The target was the Ephrin RBD domain of mouse Ephrin-A1.

Target sequence: ADRHIVFWNSSNPKFREEDYTVHVQLNDYLDIICPHYEDDSVADAAMERYTLYMVEHQEYVACQPQSKDQVRWNCNRPSAKHGPEKLSEKFQRFTPFILGKEFKEGHSYYYISKPIYHQESQCLKLKVTVNGKITHNPQAHVNP

Starting minibinder sequence: QLSEEERERLEALLEKIYDHFGSQMYNQLRIMVQRGLSEQRMEQEVRLFLAQKGEDSLDEFLERNGMTAQDFFQMVREGFRSQ

A model of the two together, with the target as the first chain:
Amino acid sequence: ADRHIVFWNSSNPKFREEDYTVHVQLNDYLDIICPHYEDDSVADAAMERYTLYMVEHQEYVACQPQSKDQVRWNCNRPSAKHGPEKLSEKFQRFTPFILGKEFKEGHSYYYISKPIYHQESQCLKLKVTVNGKITHNPQAHVNP
Amino acid sequence: QLSEEERERLEALLEKIYDHFGSQMYNQLRIMVQRGLSEQRMEQEVRLFLAQKGEDSLDEFLERNGMTAQDFFQMVREGFRSQ
Repeated sequence: ADRHIVFWNSSNPKFREEDYTVHVQLNDYLDIICPHYEDDSVADAAMERYTLYMVEHQEYVACQPQSKDQVRWNCNRPSAKHGPEKLSEKFQRFTPFILGKEFKEGHSYYYISKPIYHQESQCLKLKVTVNGKITHNPQAHVNP
Repeated sequence: QLSEEERERLEALLEKIYDHFGSQMYNQLRIMVQRGLSEQRMEQEVRLFLAQKGEDSLDEFLERNGMTAQDFFQMVREGFRSQ
């Protein structure tokens, strides 16, 4: 199982791409690294803080969550003494946890964020595709 | 509204949780409070998580800090609600 790292901040140039996509295999990990500031060179009010949501494709396109139940993670400790907060998502098929998510091969999953205090016009969003075996109907009526 | 002393105690507990259990458990507790899970359901989820990770048992943490599980989850809920 591999680990995939995404730095969740506005300075990451990958978020300026229209479709920042991470490709994972089933049972891989995604580590989302929250913004973190080790010294006081950045004013507290300017420190980036985000609520991260796992959403459907329509909400990802619109950069607008529909419900608090879609909250997946809060990046709200930008000065934590032990380093940045980290969300580690395992892309497993089944989970015993109430808050766990189940992931399927060949499916894509979408994360978006909303700033908590600071103003941010850029939508930081991420598509994660769980790779699977290629088993395609040759009909071309569906465009990925 | 909470007194300043109560708010400081709640913040100190949340910091201990973060330091002891890490950011993943801390964030899961926050989400469980946000979604309104009962204290019984929150306890079930936490104990399952700790069982899968090994022996940093909730009971040892509670004993070291002089708390019952009921007190712990009540304070966790109030701590995250006040943020």

Every effect reported here rests on a computed assessment of the interface in a predicted structure, with nothing measured.

## Design 1

Met32Lys + Gln52Phe ranked far worse than the starting sequence. Binder Met32 had rested against target Leu99, and Gln52 against target Phe97; afterwards, the binder could not be placed reliably. A charge beside Leu99 may have been unfavorable, although the two substitutions were not separated.

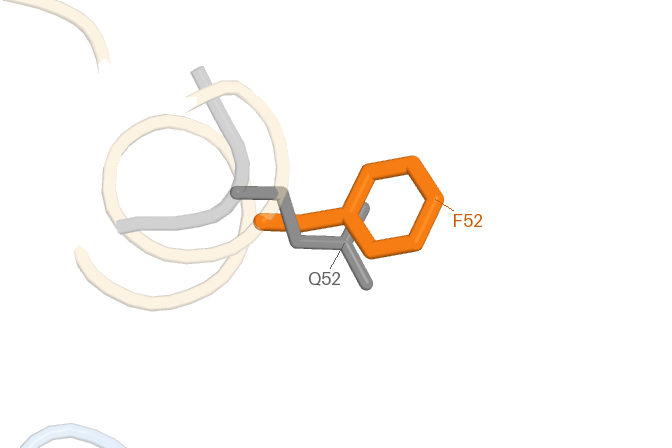
Gln52Phe, with the old binder overlaid on the new pose, the old side chain gray and the new one orange; target residues, blue in close-ups, are too distant to appear. These views use one predicted model apiece and draw its polar contacts as dashes; the text counts only contacts that most of the models share.

## Design 2

Asn27Gln also ranked far worse. On binder helix 2, Asn27 had contacted target Trp73 and hydrogen-bonded to the backbone of target Asn74. Glutamine kept the amide, but no dependable complex was predicted. The contacts did not explain why one extra methylene cost so much in this sequence.

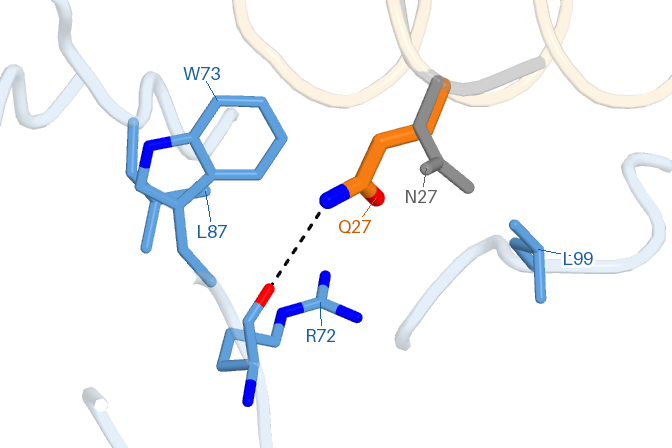
Asn27Gln near target Arg72, Trp73, Leu87 and Leu99, with the old binder overlaid on the new pose.

## Design 3

With Gln28Asn + Glu45Ser + Phe49Lys + Arg81Glu, the design ranked far worse and its position became uncertain. Of these binder residues, Glu45 had been the most engaged, lying against target Phe97 and Ile98 and hydrogen-bonding to that loop's backbone. Serine may have been too short, or lysine too polar near Phe97.

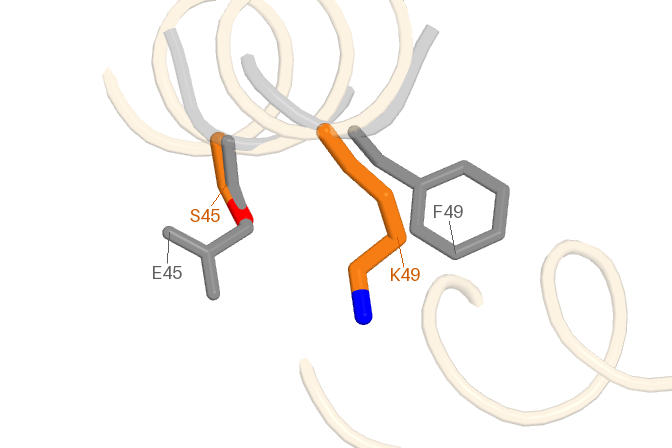
Glu45Ser + Phe49Lys, with the old binder overlaid on the new pose.

## Design 4

Ser23Phe + Tyr26Gln + Glu45Met + Leu48Trp ranked far worse, leaving no clear binding mode. The original residues had spanned the site, meeting target Glu85, Arg77, Ile98 and Pro96, respectively. Added bulk and the removal of hydrogen-bonding side chains were both plausible causes.

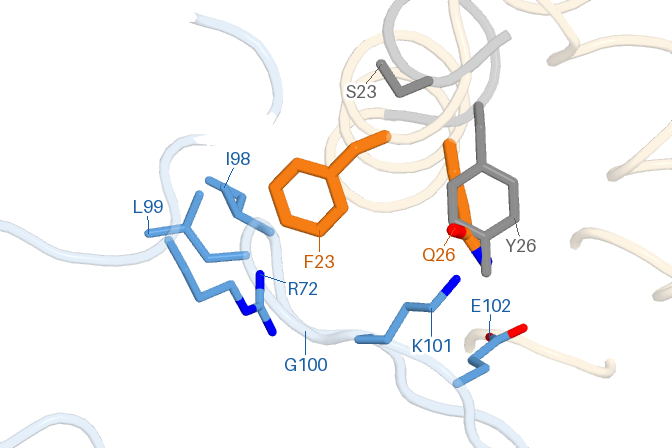
Ser23Phe + Tyr26Gln near target Arg72 and Ile98 through Glu102, with the old binder overlaid on the new pose.

## Design 5

Ile31Val ranked better and became the parent sequence. On helix 2, isoleucine had touched target Arg72 and Leu99, whereas valine kept only the hydrophobic contact with Leu99. One turn away, binder Asn27 gained a hydrogen bond to target Glu85 and contact with Leu87. The smaller side chain may have let the helix settle differently.

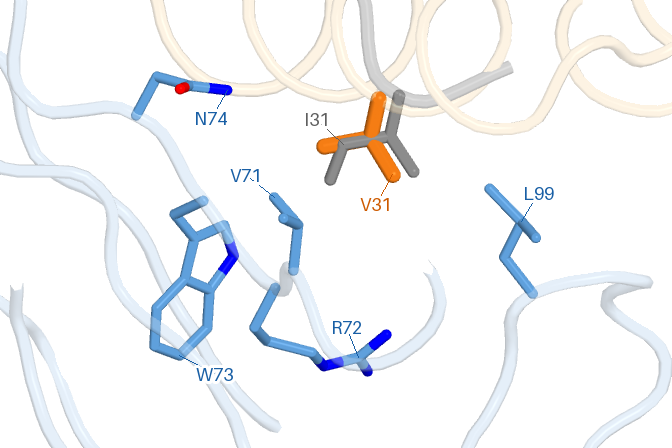
Ile31Val with target Val71 through Asn74 and Leu99.

## Design 6

Against the new parent sequence, Asn27Gln + Gln52Glu ranked far worse. Binder Asn27 had engaged target Trp73, Asn74, Glu85 and Leu87, while Gln52 had lain against target Phe97. The new prediction was too uncertain to show what replaced these contacts.

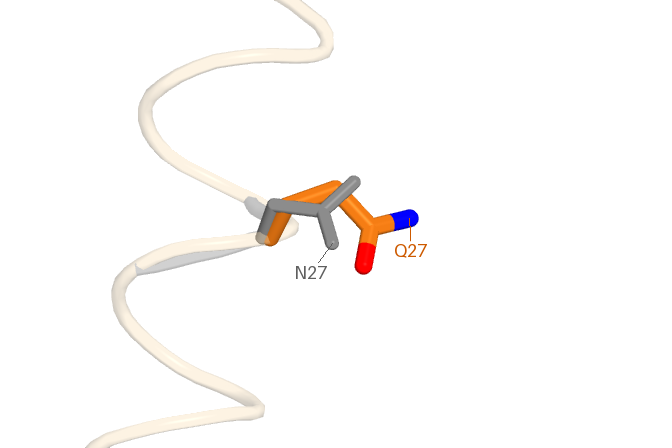
Asn27Gln, with the old binder overlaid on the new pose.

## Design 7

The pair Gln24Phe + Glu45Ile ranked far worse and gave no reliable placement. Binder Gln24 had hydrogen-bonded to the target backbone at Ser88, and Glu45 at Ile98 and Leu99. Hydrophobic side chains cannot make such bonds, which probably left these backbone groups without partners.

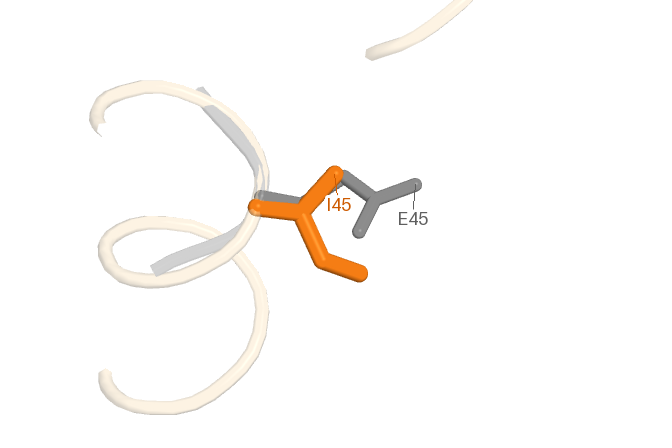
Glu45Ile, with the old binder overlaid on the new pose.

## Design 8

Asn27Gln + Gln28Asn + Glu45Gln + Gln52Glu ranked about level with the parent sequence and was not kept. Binder Gln27 and Gln45 preserved hydrogen bonds to the target backbone at Asn74 and Ile98. Asn28 settled against target Phe97 and Leu99, while Glu52 only grazed target Pro96. Both substitutions from design 6 were present, so their effect evidently depended on the surrounding sequence.

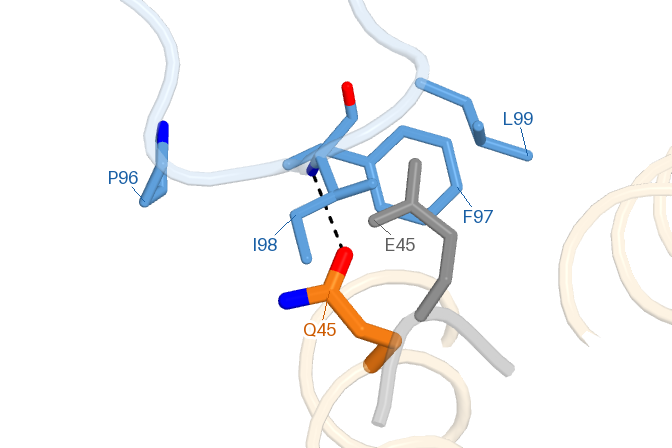
Glu45Gln with target Pro96 through Leu99.

## Design 9

Gln74Glu ranked worse. This position on binder helix 5 had no lasting target contact before or after. Elsewhere, binder Gln34 reached target Lys68, and binder Asp19 lost its salt bridge to target Lys81. The added charge may have acted indirectly, but the contacts offered no clear explanation.

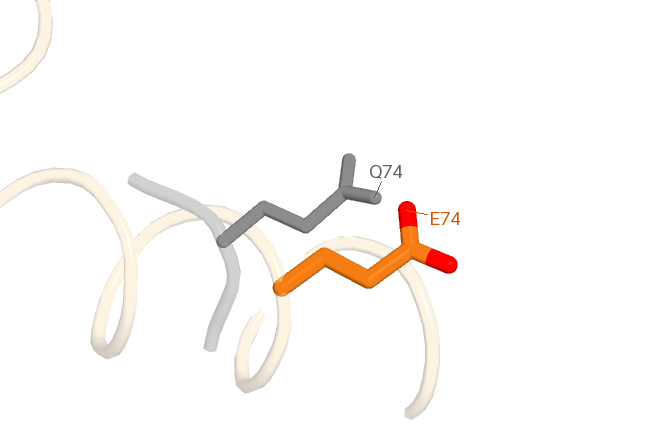
Gln74Glu, with no target residue near enough to draw.

## Design 10

Combining Gln28Asn + Glu45Gln + Gln52Glu + Arg81Glu gave a design that ranked far worse, with no trustworthy pose. The first three positions had faced the target's Phe97 loop, and their substitutions had been tolerated in design 8. Binder Arg81 had made no consistent contact. Reversing its charge, omitting Asn27Gln, or both could have made the difference.

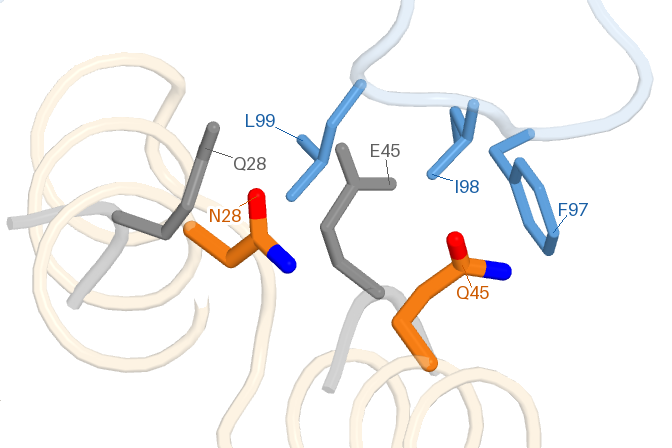
Glu45Gln + Gln28Asn with target Phe97, Ile98 and Leu99.

## Design 11

Tyr18Arg + Asp19Pro + Arg35Met + Lys53Gln ranked far worse, and the complex was poorly defined. Binder Tyr18 had leaned on target Arg77, Asp19 had paired with target Lys81, and Arg35 had hydrogen-bonded to the target backbone at Asp69 and Val71. Charge repulsion, a proline within helix 1 and lost hydrogen bonds could each have contributed.

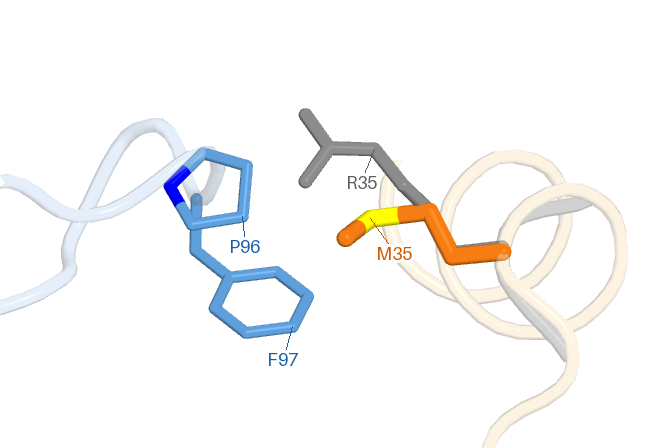
Arg35Met near target Pro96 and Phe97, with the old binder overlaid on the new pose.

## Design 12

Asp19Ala + Asn27Gln + Glu45Gln + Gln52Glu ranked better, and all four entered the parent sequence. Binder position 19 gave up its salt bridge to target Lys81, while Glu52 formed one with target Lys90. Gln27 and Gln45 held the target backbone at Asn74 and Ile98, and binder Tyr18 and Ser23 gained hydrogen bonds to target Glu85. The rearranged polar contacts may have suited the site better, but no single substitution could be credited.

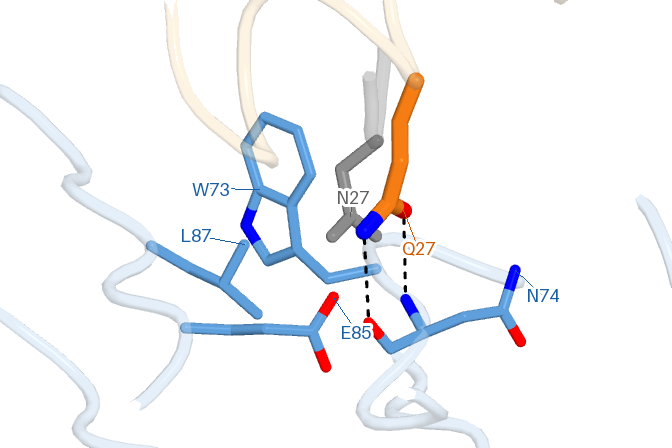
Asn27Gln with target Trp73, Asn74, Glu85 and Leu87.

## Design 13

With Leu48Ile + Lys53Met, the design ranked far better and became the parent sequence. On helix 3, Ile48 kept leucine's contact with target Phe97 and added Pro96. Lys53 had lacked a stable partner, whereas Met53 lay against target Tyr29, a favorable pairing of a flexible nonpolar chain with an aromatic ring. Binder Gln28 and Met32 also reached Phe97. This broader packing apparently outweighed the loss of Glu52's salt bridge.

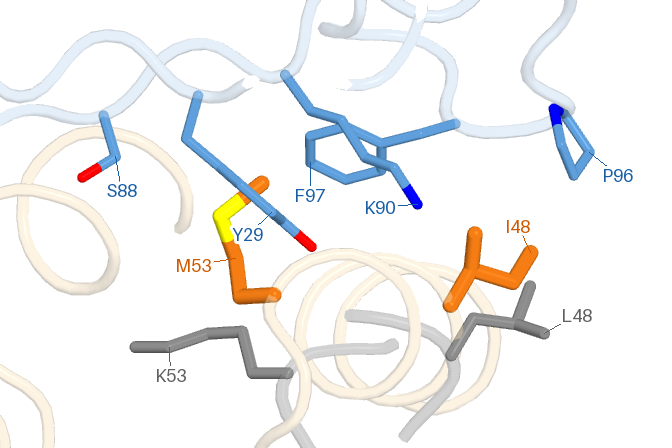
Leu48Ile + Lys53Met with target Tyr29, Ser88, Lys90, Pro96 and Phe97.

## Design 14

Gln24Glu ranked worse. The binder residue still hydrogen-bonded to the backbone of target Ser88, but its packing shifted from Leu87 and Ser88 to Trp73 and Leu87. Binder Met32 also lost touch with target Leu99. A carboxylate was probably less suited than a neutral amide to these nonpolar neighbors.

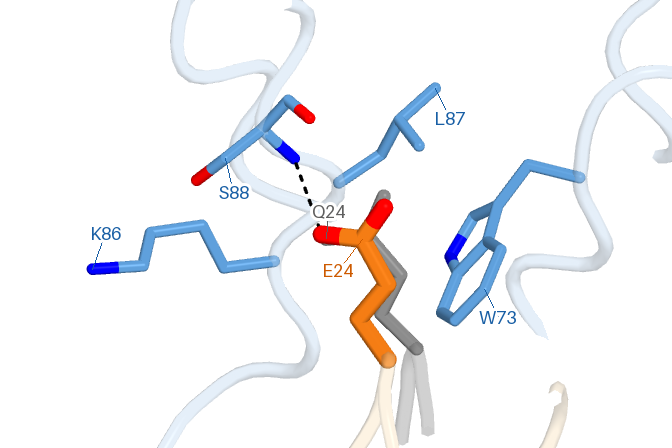
Gln24Glu with target Trp73, Lys86, Leu87 and Ser88.

## Design 15

The reversion Met53Lys ranked far worse. Lysine lay against target Ser88 instead of Tyr29. Because binder Ile48 remained, this comparison isolated the value of Met53 and suggested that its packing on Tyr29 mattered to the gain in design 13.

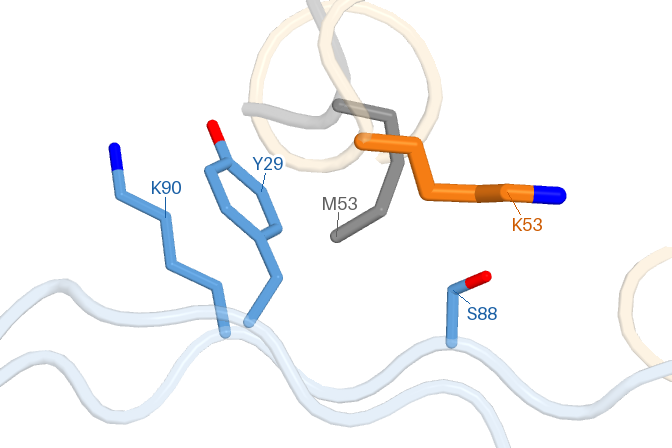
Met53Lys with target Tyr29, Ser88 and Lys90.

## Design 16

Gln28Asn + Val31Leu left the ranking essentially unchanged and was not carried forward. Both helix 2 positions kept their target partners, Phe97 and Leu99 for position 28 and Leu99 for position 31, although binder Met32 lost both. Tolerance of leucine suggested that small size was not essential at position 31.

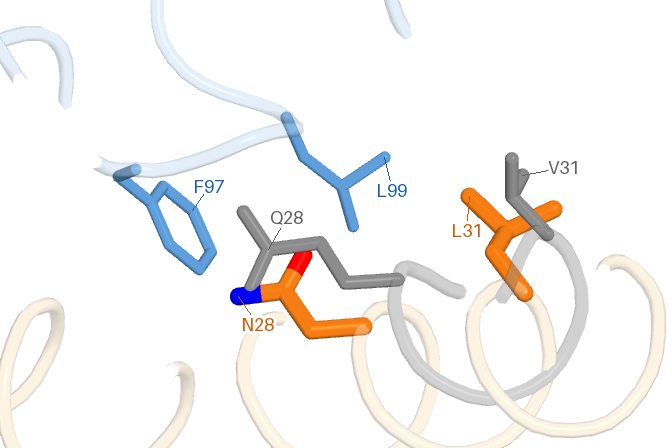
Gln28Asn + Val31Leu with target Phe97 and Leu99.

## Design 17

Leu13Phe + Gln28Asn ranked about the same as the parent sequence, which was retained. Binder position 13 made no regular target contact with either side chain. Asn28 again kept glutamine's contacts with target Phe97 and Leu99, and binder Met32 again lost them without an evident net cost.

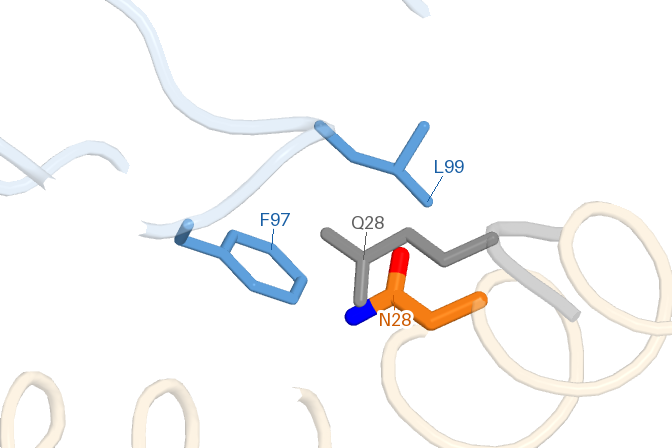
Gln28Asn with target Phe97 and Leu99.

## What the predictions favored

Design 13 was the best overall and ranked far better than the start, with a confidently predicted interface. It carried Asp19Ala + Asn27Gln + Ile31Val + Glu45Gln + Leu48Ile + Gln52Glu + Lys53Met.

Final sequence: QLSEEERERLEALLEKIYAHFGSQMYQQLRVMVQRGLSEQRMEQQVRIFLAEMGEDSLDEFLERNGMTAQDFFQMVREGFRSQ

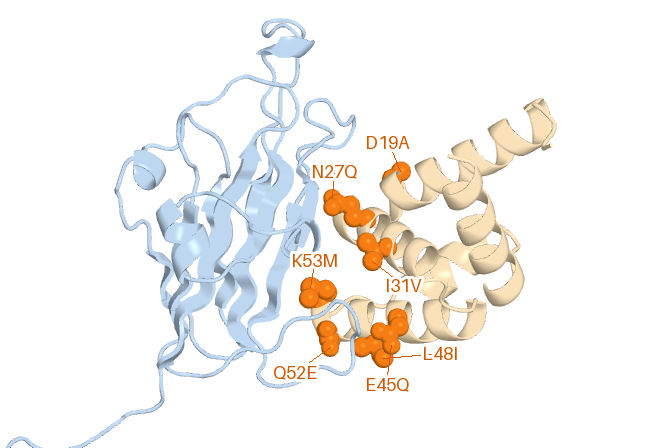
The final complex, with the target pale blue, the binder pale orange and side chains that differ from the start as orange spheres.

The predictions favored mostly nonpolar packing around the target's Pro96 to Leu99 loop, supplied by binder Val31, Met32, Leu37, Ile48 and Phe49, with either amide tolerated at position 28. Methionine at binder position 53, against target Tyr29, had the clearest individual support. Neutral amides at binder positions 24, 27 and 45 hydrogen-bonded to the target backbone at Ser88, Asn74 and Ile98, although Gln27 was tolerated only in some combinations. Further polar contacts joined binder Glu15 to target Arg77, Ser23 to target Glu85, and Glu52 to target Gln92 and Thr95.

The predictions disfavored lysine at binder position 53 and glutamate at 24 or 74. On the weaker evidence of combined substitutions, they also argued against lysine at 32 or 49, short or hydrophobic side chains at 45, bulky aromatics at 23, 24, 48 or 52, and proline within helix 1.